A minibinder against a Paenibacillus VapC toxin

A lone glycine, with no side chain to cover its backbone, sits in a loop among the helices that form this binding site. Around it lie valines, leucines and a few charged residues. The target is a VapC family toxin from a type II toxin-antitoxin system of Paenibacillus, and the binder is a helical protein of 65 residues.

Target sequence: MSRNKVVIDTNIWLYVVAGVPSAVRYLTQLLEQQETDMYYSAVTYIEIYSYSNLDNEKRRVFDQLLSIGKIVEVNEQISRVAADLRAARKKETDKNLKLADACVAATALIQSAVLITNDIDDFKNIEQLKCLNPIDPTELNG

Starting binder sequence: MKFSDEEFEELKELFDELIEYAKKVGNPKLVIFFLALFVAAVENPDNIELYLQLFKRLKRRLRKK

Backbone model:
């Protein structure tokens, strides 16, 4: 039996650092199980570290936090799937799937992983993509 | 704004318990994760009650193990 795989989206990492209990609980569960490979896309790395208010203290926290998972590059295979996802979204809805979202979804599809995100609606109607939102929305507004 | 000595001591006691559990089960990624959470709490003292509640919930969960 193959190991379970998840791709952790940007907002989940940010919620962990912010102390959102459901985000912390979810990652704790994954680490305790030791049966799940945890991945994140290179675009997630870009988004976290390009945040305009990231000071040295928060950078050190993210360095430690991201070390629990494995980064996935946007290679040719993922790029092709991401392009197909963007074209399909445009054709079906006349709206753009954001480039970062397309890369994250493509990564999950290629890895046969569940995409963990608070923004499930952004990924709806992507065939074969499995998404899970671990976040309790009542925890986001104080 | 600073958290009180009492709040820091409670946070540290809870953190020490979480780390001891992670070491007992031999899970280095869990040690790294709990350390990252502790550092985040220390660097964000305006939210100390959030982190205290968070660590108490984690301790309760791990006690069931």
């Amino acid at each position: 039996m193959s190991r379970n795989k998840v791709v952790i989206d940007t907002n989940i990492w940010l919620y962990v650092v912010a102390g959102v209990p459901s985000a912390v609980r979810y990652l704790t569960q994954l680490l305790e199980q030791q049966e799940t490979d945890m991945y994140y896309s290179a675009v997630t790395y870009i988004e976290i570290y390009s945040y305009s208010n990231l000071d040295n203290e928060k950078r050190r926290v993210f360095d430690q936090l991201l070390s629990i998972g494995k980064i996935v590059e946007v290679n040719e295979q993922i790029s092709r799937v991401a392009a197909d996802l963007r074209a399909a979204r445009k054709k079906e809805t006349d709206k753009n799937l954001k480039l970062a979202d397309a890369c994250v979804a493509a990564t999950a599809l290629i890895q046969s992983a569940v995409l963990i995100t608070n923004d499930i609606d952004d990924f709806k109607n992507i065939e074969q993509l499995k998404c899970l939102n671990p976040i309790d929305p009542t925890e986001l507004n104080g | 704004m600073k958290f009180s000595d009492e709040e820091f001591e409670e946070l540290k006691e809870l953190f020490d318990e979480l780390i001891e559990y992670a070491k007992k089960v031999g899970n280095p990624k869990l040690v790294i994760f709990f350390l990252a959470l502790f550092v985040a709490a220390v660097e964000n003292p305006d939210n100390i009650e959030l982190y205290l509640q968070l660590f108490k919930r984690l301790k309760r969960r791990l006690r069931k193990k």

All structures and effects on binding described here are computed, with a model scoring each interface, and none is measured.

At the start, the binder's second helix places Phe33 against target Val16, Val24, Leu27, Thr28, Leu31 and Leu65, while its third helix runs past target Gly19, Pro21 and Val24. Every mutation is made in the binder, and each design is built on and compared with the incumbent, the best design so far.

The first design changes tyrosine 21 to leucine, alanine 36 to lysine and arginine 61 to glutamine, and ranks far worse. The model cannot place it reliably. Glutamine cannot keep the salt bridge from binder Arg61 to target Glu32, and a long lysine may crowd target Val61, Gln64 and Leu65, which the alanine only grazes. Either could contribute.

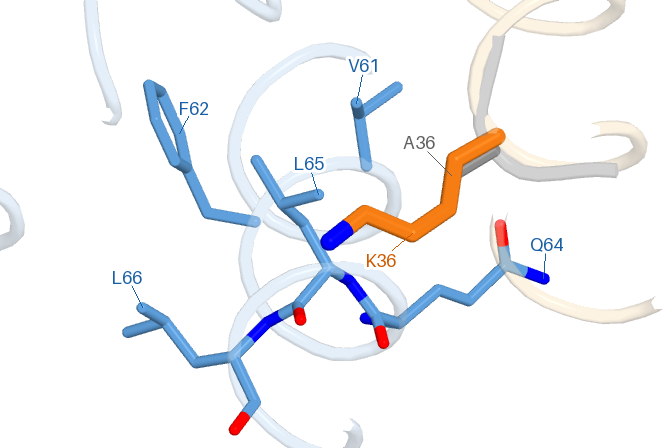
Alanine 36 to lysine, laid onto the earlier pose near target Val61, Gln64 and Leu65, with the old side chain gray, the new one orange and the target blue. Each close-up shows one of several predicted models, with close polar atoms joined by dashes; the description keeps to bonds found in a majority of the models.

With asparagine 27 to aspartate, leucine 50 to phenylalanine and leucine 54 to phenylalanine, predicted affinity decreases sharply, and no dependable pose emerges. In the incumbent, the asparagine hydrogen bonds to the backbone of target Leu31, and both leucines lie against target Gly19. Aspartate lacks the amide donor, and two rings may fit poorly so close to the target's backbone.

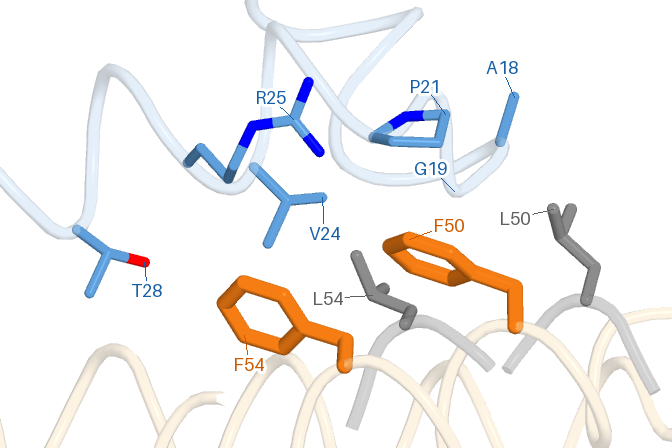
Leucines 50 and 54 to phenylalanine, with target Gly19, Pro21 and Val24.

Combining leucine 30 to asparagine, phenylalanine 33 to tryptophan, leucine 35 to tryptophan and leucine 58 to alanine gives a design far inferior by the score. Its pose is uncertain. The mutations enlarge the central ring and strip hydrophobic surface from side chains that meet target Leu31, Val24 and Thr28, so no single cause stands out.

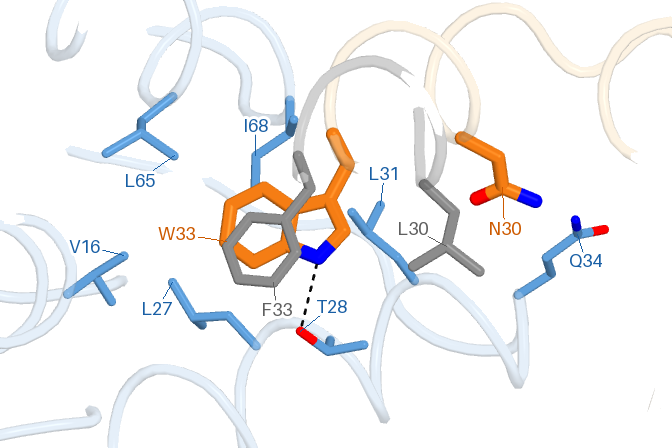
Phenylalanine 33 to tryptophan and leucine 30 to asparagine, with target Val16, Leu27 and Leu31.

The next design carries leucine 30 to isoleucine, phenylalanine 33 to tyrosine and leucine 50 to glutamine, and is much less likely to bind, by the model. Again there is no trustworthy pose. A tyrosine hydroxyl would enter a largely nonpolar pocket, a plausible cost, though the other mutations also alter contacting residues.

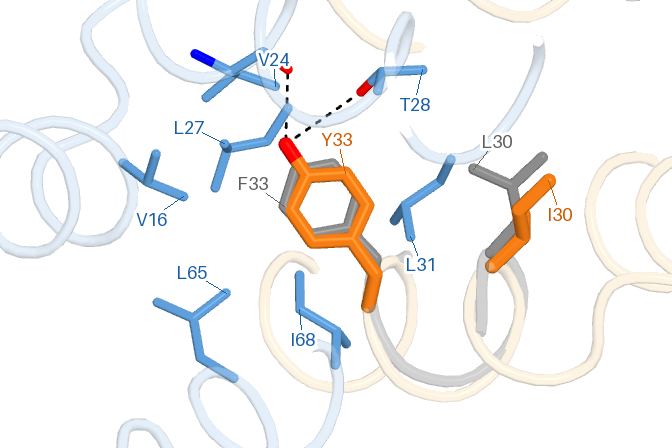
Phenylalanine 33 to tyrosine and leucine 30 to isoleucine, with target Val24, Leu31 and Leu65.

On changing lysine 29 to tryptophan alone, the modelled interaction gets much weaker, leaving no credible pose. The lysine lies along target Leu31 and Ile68 and hydrogen bonds to the backbone of the latter. A rigid ring probably cannot reproduce this pairing of a slender stem with a polar tip.

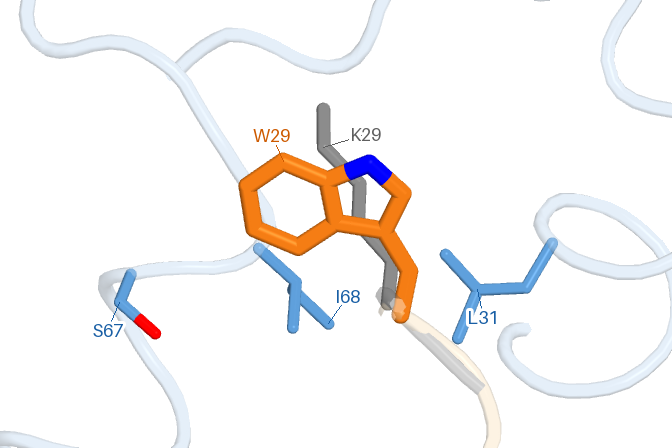
Lysine 29 to tryptophan, laid onto the earlier pose beside target Leu31 and Ile68.

Leucine 35 to histidine ranks better and becomes the incumbent. The leucine only brushes target Gln64, whereas histidine hydrogen bonds to it, suggesting that a polar residue suits this spot. The backbone of binder Ala36 also bonds to that glutamine, and binder Asn27 gains contact with target Gln34.

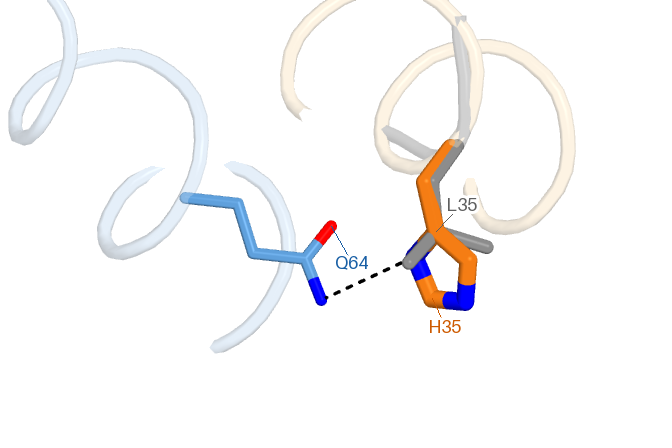
Leucine 35 to histidine, with target Gln64.

Leucine 50 to phenylalanine, now on its own, ranks worse. The leucine rests on target Gly19, but the ring finds no lasting contact. Binder Ala36 also loses its hydrogen bond, and binder Leu58 leaves target Val24. Leucine seems the better shape for this loop.

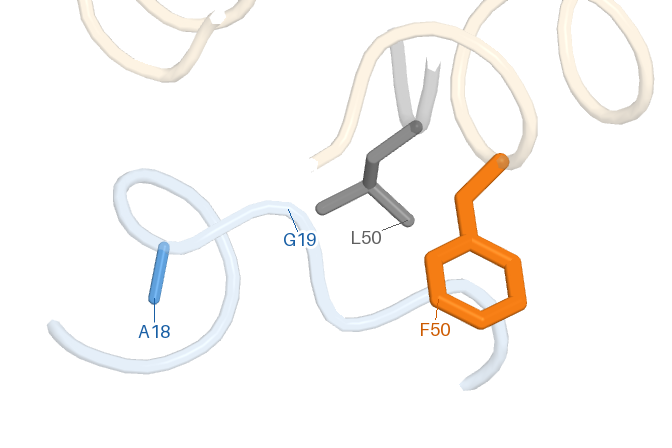
Leucine 50 to phenylalanine, with target Ala18 and Gly19.

When glutamate 20 to alanine, glutamate 43 to leucine and asparagine 47 to lysine are made together, predicted affinity increases, and all three are carried forward. Binder Glu43 sits close to the like charge of target Glu57; leucine removes that presumed repulsion and lies against both Glu57 and Lys58 of the target. Binder Lys47 adds a hydrogen bond to the backbone of target Ala18, although the bond from binder Ala36 goes. Position 20 makes no stable target contact, and the credit cannot be divided.

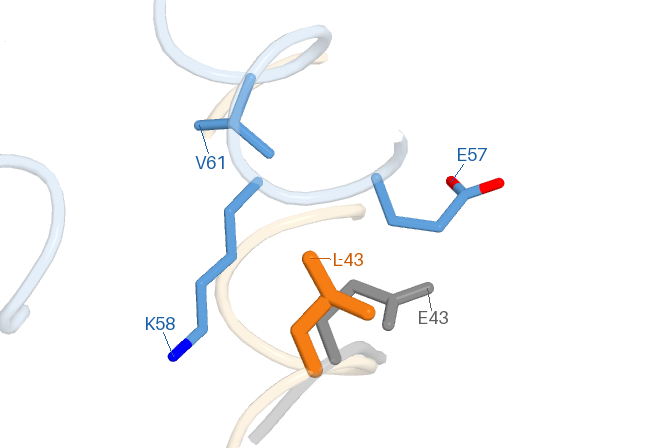
Glutamate 43 to leucine, with target Glu57, Lys58 and Val61.

A design with phenylalanine 33 to histidine, leucine 43 to methionine, lysine 47 to leucine and tyrosine 51 to histidine is far inferior by the score. The model settles on no reliable pose. Histidine brings a smaller, polar ring to the hydrophobic pocket, and leucine cannot supply the lysine's bond to target Ala18. Both are possible causes.

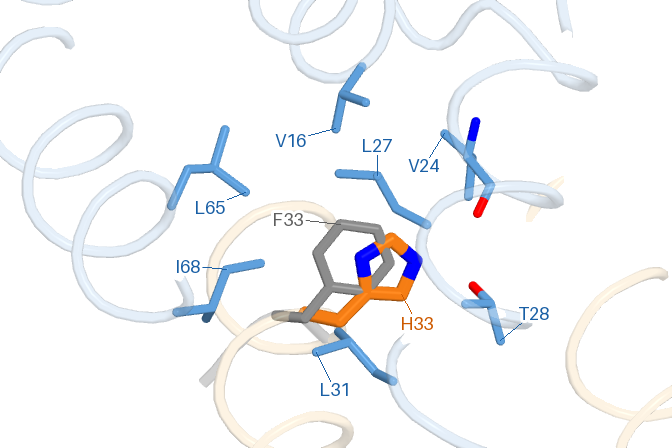
Phenylalanine 33 to histidine, laid onto the earlier pose among target Val16, Val24, Leu31 and Leu65.

With phenylalanine 15 to leucine, histidine 35 to lysine, valine 39 to glycine and tyrosine 51 to phenylalanine, the modelled interaction gets stronger, and this design takes over as incumbent. Binder Phe51 trades the tyrosine's hydrogen bond to the backbone of target Val17 for packing on target Ala18, while staying on Gly19. Binder Lys35 and Gly39 hardly reach the target, so the histidine's bond is evidently dispensable, and position 15 stays off the interface. Yet binder Phe33, Ala36 and Ala40 gain contacts with target Ile68, Gln64 and Val17 respectively, while binder Phe34 leaves target Thr28. The second helix may be seated more snugly, though no one mutation can be credited.

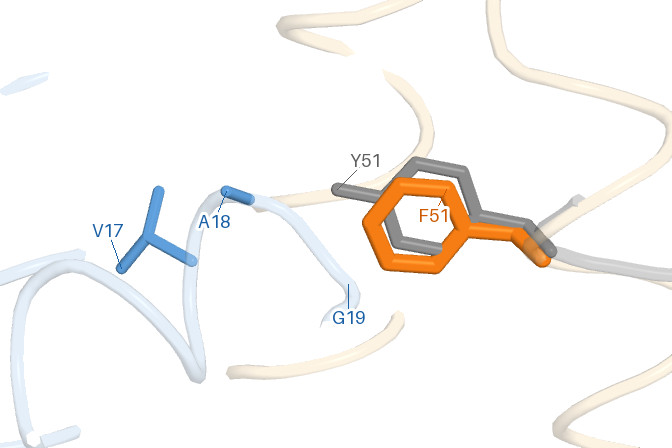
Tyrosine 51 to phenylalanine, with target Val17, Ala18 and Gly19.

Leucine 54 to tyrosine is less likely to bind, by the model. The tyrosine keeps target Val24, reaches Arg25 and hydrogen bonds to Thr28, but abandons Gly19 and Pro21. Binder Leu50 also comes off the glycine. Covering this loop appears to be worth more than the added bond.

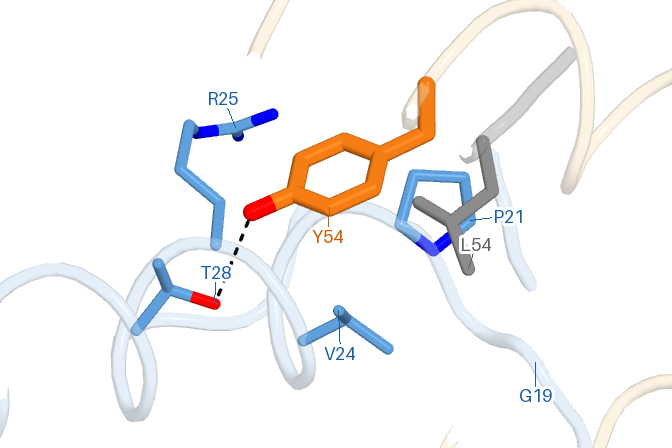
Leucine 54 to tyrosine, with target Gly19, Pro21, Val24, Arg25 and Thr28.

For asparagine 27 to glutamine, leucine 30 to valine, phenylalanine 51 to arginine and lysine 65 to glutamine, predicted affinity decreases. Binder Gln27 bonds to the backbone of target Glu32 in place of Leu31, while positions 30 and 65 keep similar contacts. The arginine bonds to the backbone of target Val17 but gives up the ring's packing, and binder Asn44 and Lys47 lose their bonds to target Val17 and Ala18. It may be competing with its neighbours.

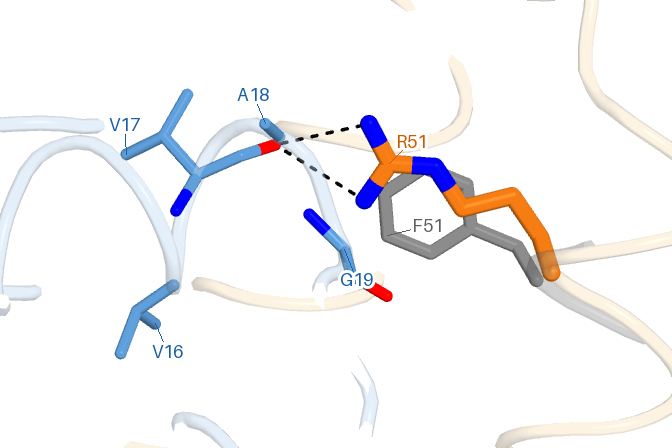
Phenylalanine 51 to arginine, with target Val17, Ala18 and Gly19.

Together, lysine 29 to tyrosine, leucine 30 to alanine, lysine 35 to tryptophan and leucine 54 to glutamine rank far worse. The binder shifts on the target. Its positions 29 and 30 both release target Leu31, the backbone bond to target Ile68 disappears, and the tryptophan makes almost no contact. The glutamine moves to target Arg25 and Thr28, and binder Phe33 loses target Val16 and Val24. New contacts from binder Lys47 and Leu50 apparently do not compensate.

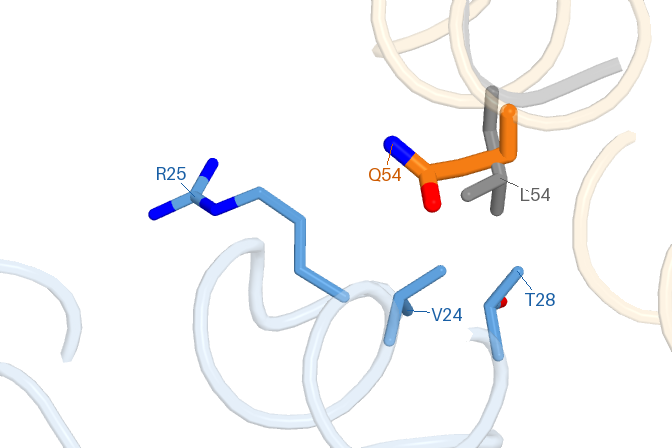
Leucine 54 to glutamine, with the old binder laid onto the new pose beside target Val24, Arg25 and Thr28.

Leucine 37 to tyrosine, leucine 43 to tryptophan, asparagine 44 to valine and lysine 65 to aspartate make the modelled interaction much weaker. The tyrosine stays on target Val24, the aspartate is out of contact, and the tryptophan leaves target Glu57 for Val17 and Phe62. Valine cannot keep the asparagine's bond to the backbone of target Val17, and binder Lys47 and Leu50 lose their hold on the adjoining stretch. These losses may outweigh the larger ring's packing.

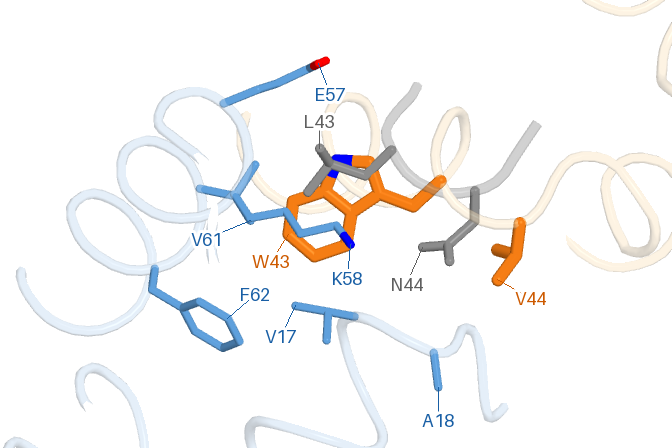
Leucine 43 to tryptophan and asparagine 44 to valine, with target Val17, Ala18, Lys58 and Phe62.

Asparagine 44 to histidine ranks about the same, and the incumbent stays. Histidine preserves the hydrogen bond to the backbone of target Val17 and adds packing there, which suggests that either donor will serve.

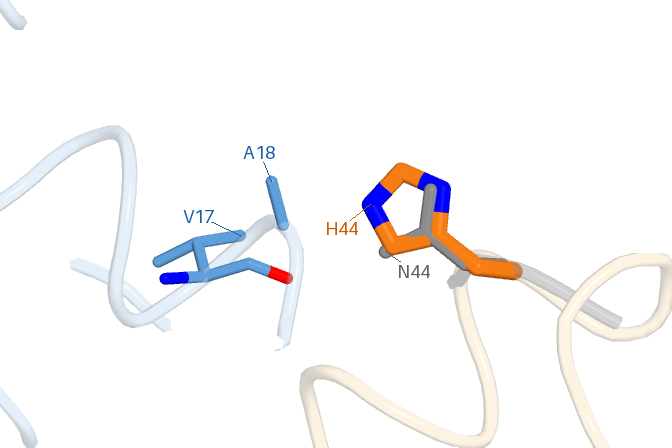
Asparagine 44 to histidine, with target Val17 and Ala18.

The combination of alanine 36 to serine, alanine 40 to glutamate, leucine 43 to serine and lysine 47 to alanine is much less likely to bind, by the model. The glutamate forms a salt bridge with target Lys58, but binder Ser43 loses target Lys58 and Val61, and binder Ser36 loses target Gln64. The bonds from binder positions 44 and 47 also vanish. One ion pair seems unable to repay so many losses.

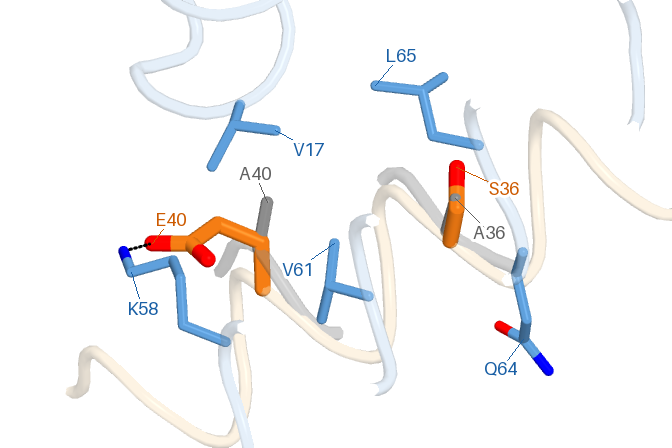
Alanine 36 to serine and alanine 40 to glutamate, with target Val17, Lys58, Gln64 and Leu65.

The best design overall is the tenth, which has a confidently predicted interface and ranks far better than the start. It differs by Leu15, Ala20, Lys35, Gly39, Leu43, Lys47 and Phe51.

Final binder sequence: MKFSDEEFEELKELLDELIAYAKKVGNPKLVIFFKALFGAAVLNPDKIELFLQLFKRLKRRLRKK

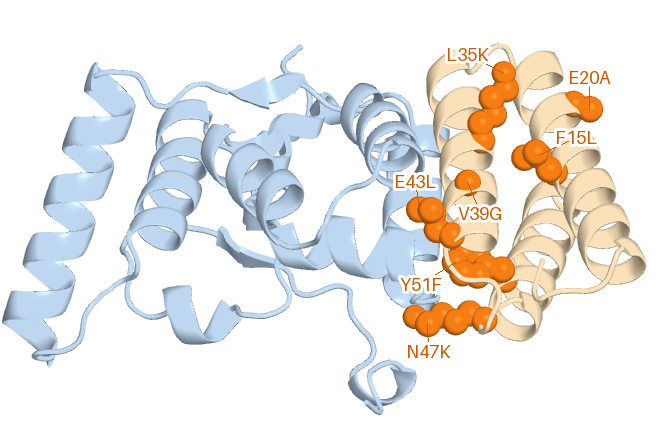
The final complex, with the target pale blue, the binder pale orange and side chains that differ from the start as orange spheres.

The predictions favor a hydrophobic centre bordered by hydrogen bonds to the target's backbone. Binder Phe33 fills the pocket around target Val24, Leu31 and Leu65, and every design replacing it fares badly, though always with other mutations present. Binder Leu50, Phe51 and Leu54 cover target Gly19, small alanines at binder positions 36 and 40 lie close against the target, and binder Leu43 meets target Glu57, Lys58 and Val61.

At the edges, the predictions favor Asn27 and Lys29 in the binder for the backbone of target Leu31 and Ile68, and asparagine or histidine at 44 with lysine at 47 for that of target Val17 and Ala18. The preferred designs also have a polar residue at binder position 35 and keep binder Arg61 paired with target Glu32. Single mutations argue against aromatic rings at binder positions 29, 50 and 54. Less directly, the predictions discourage an acid facing target Glu57, and any new polar contact that costs the packing around target Gly19.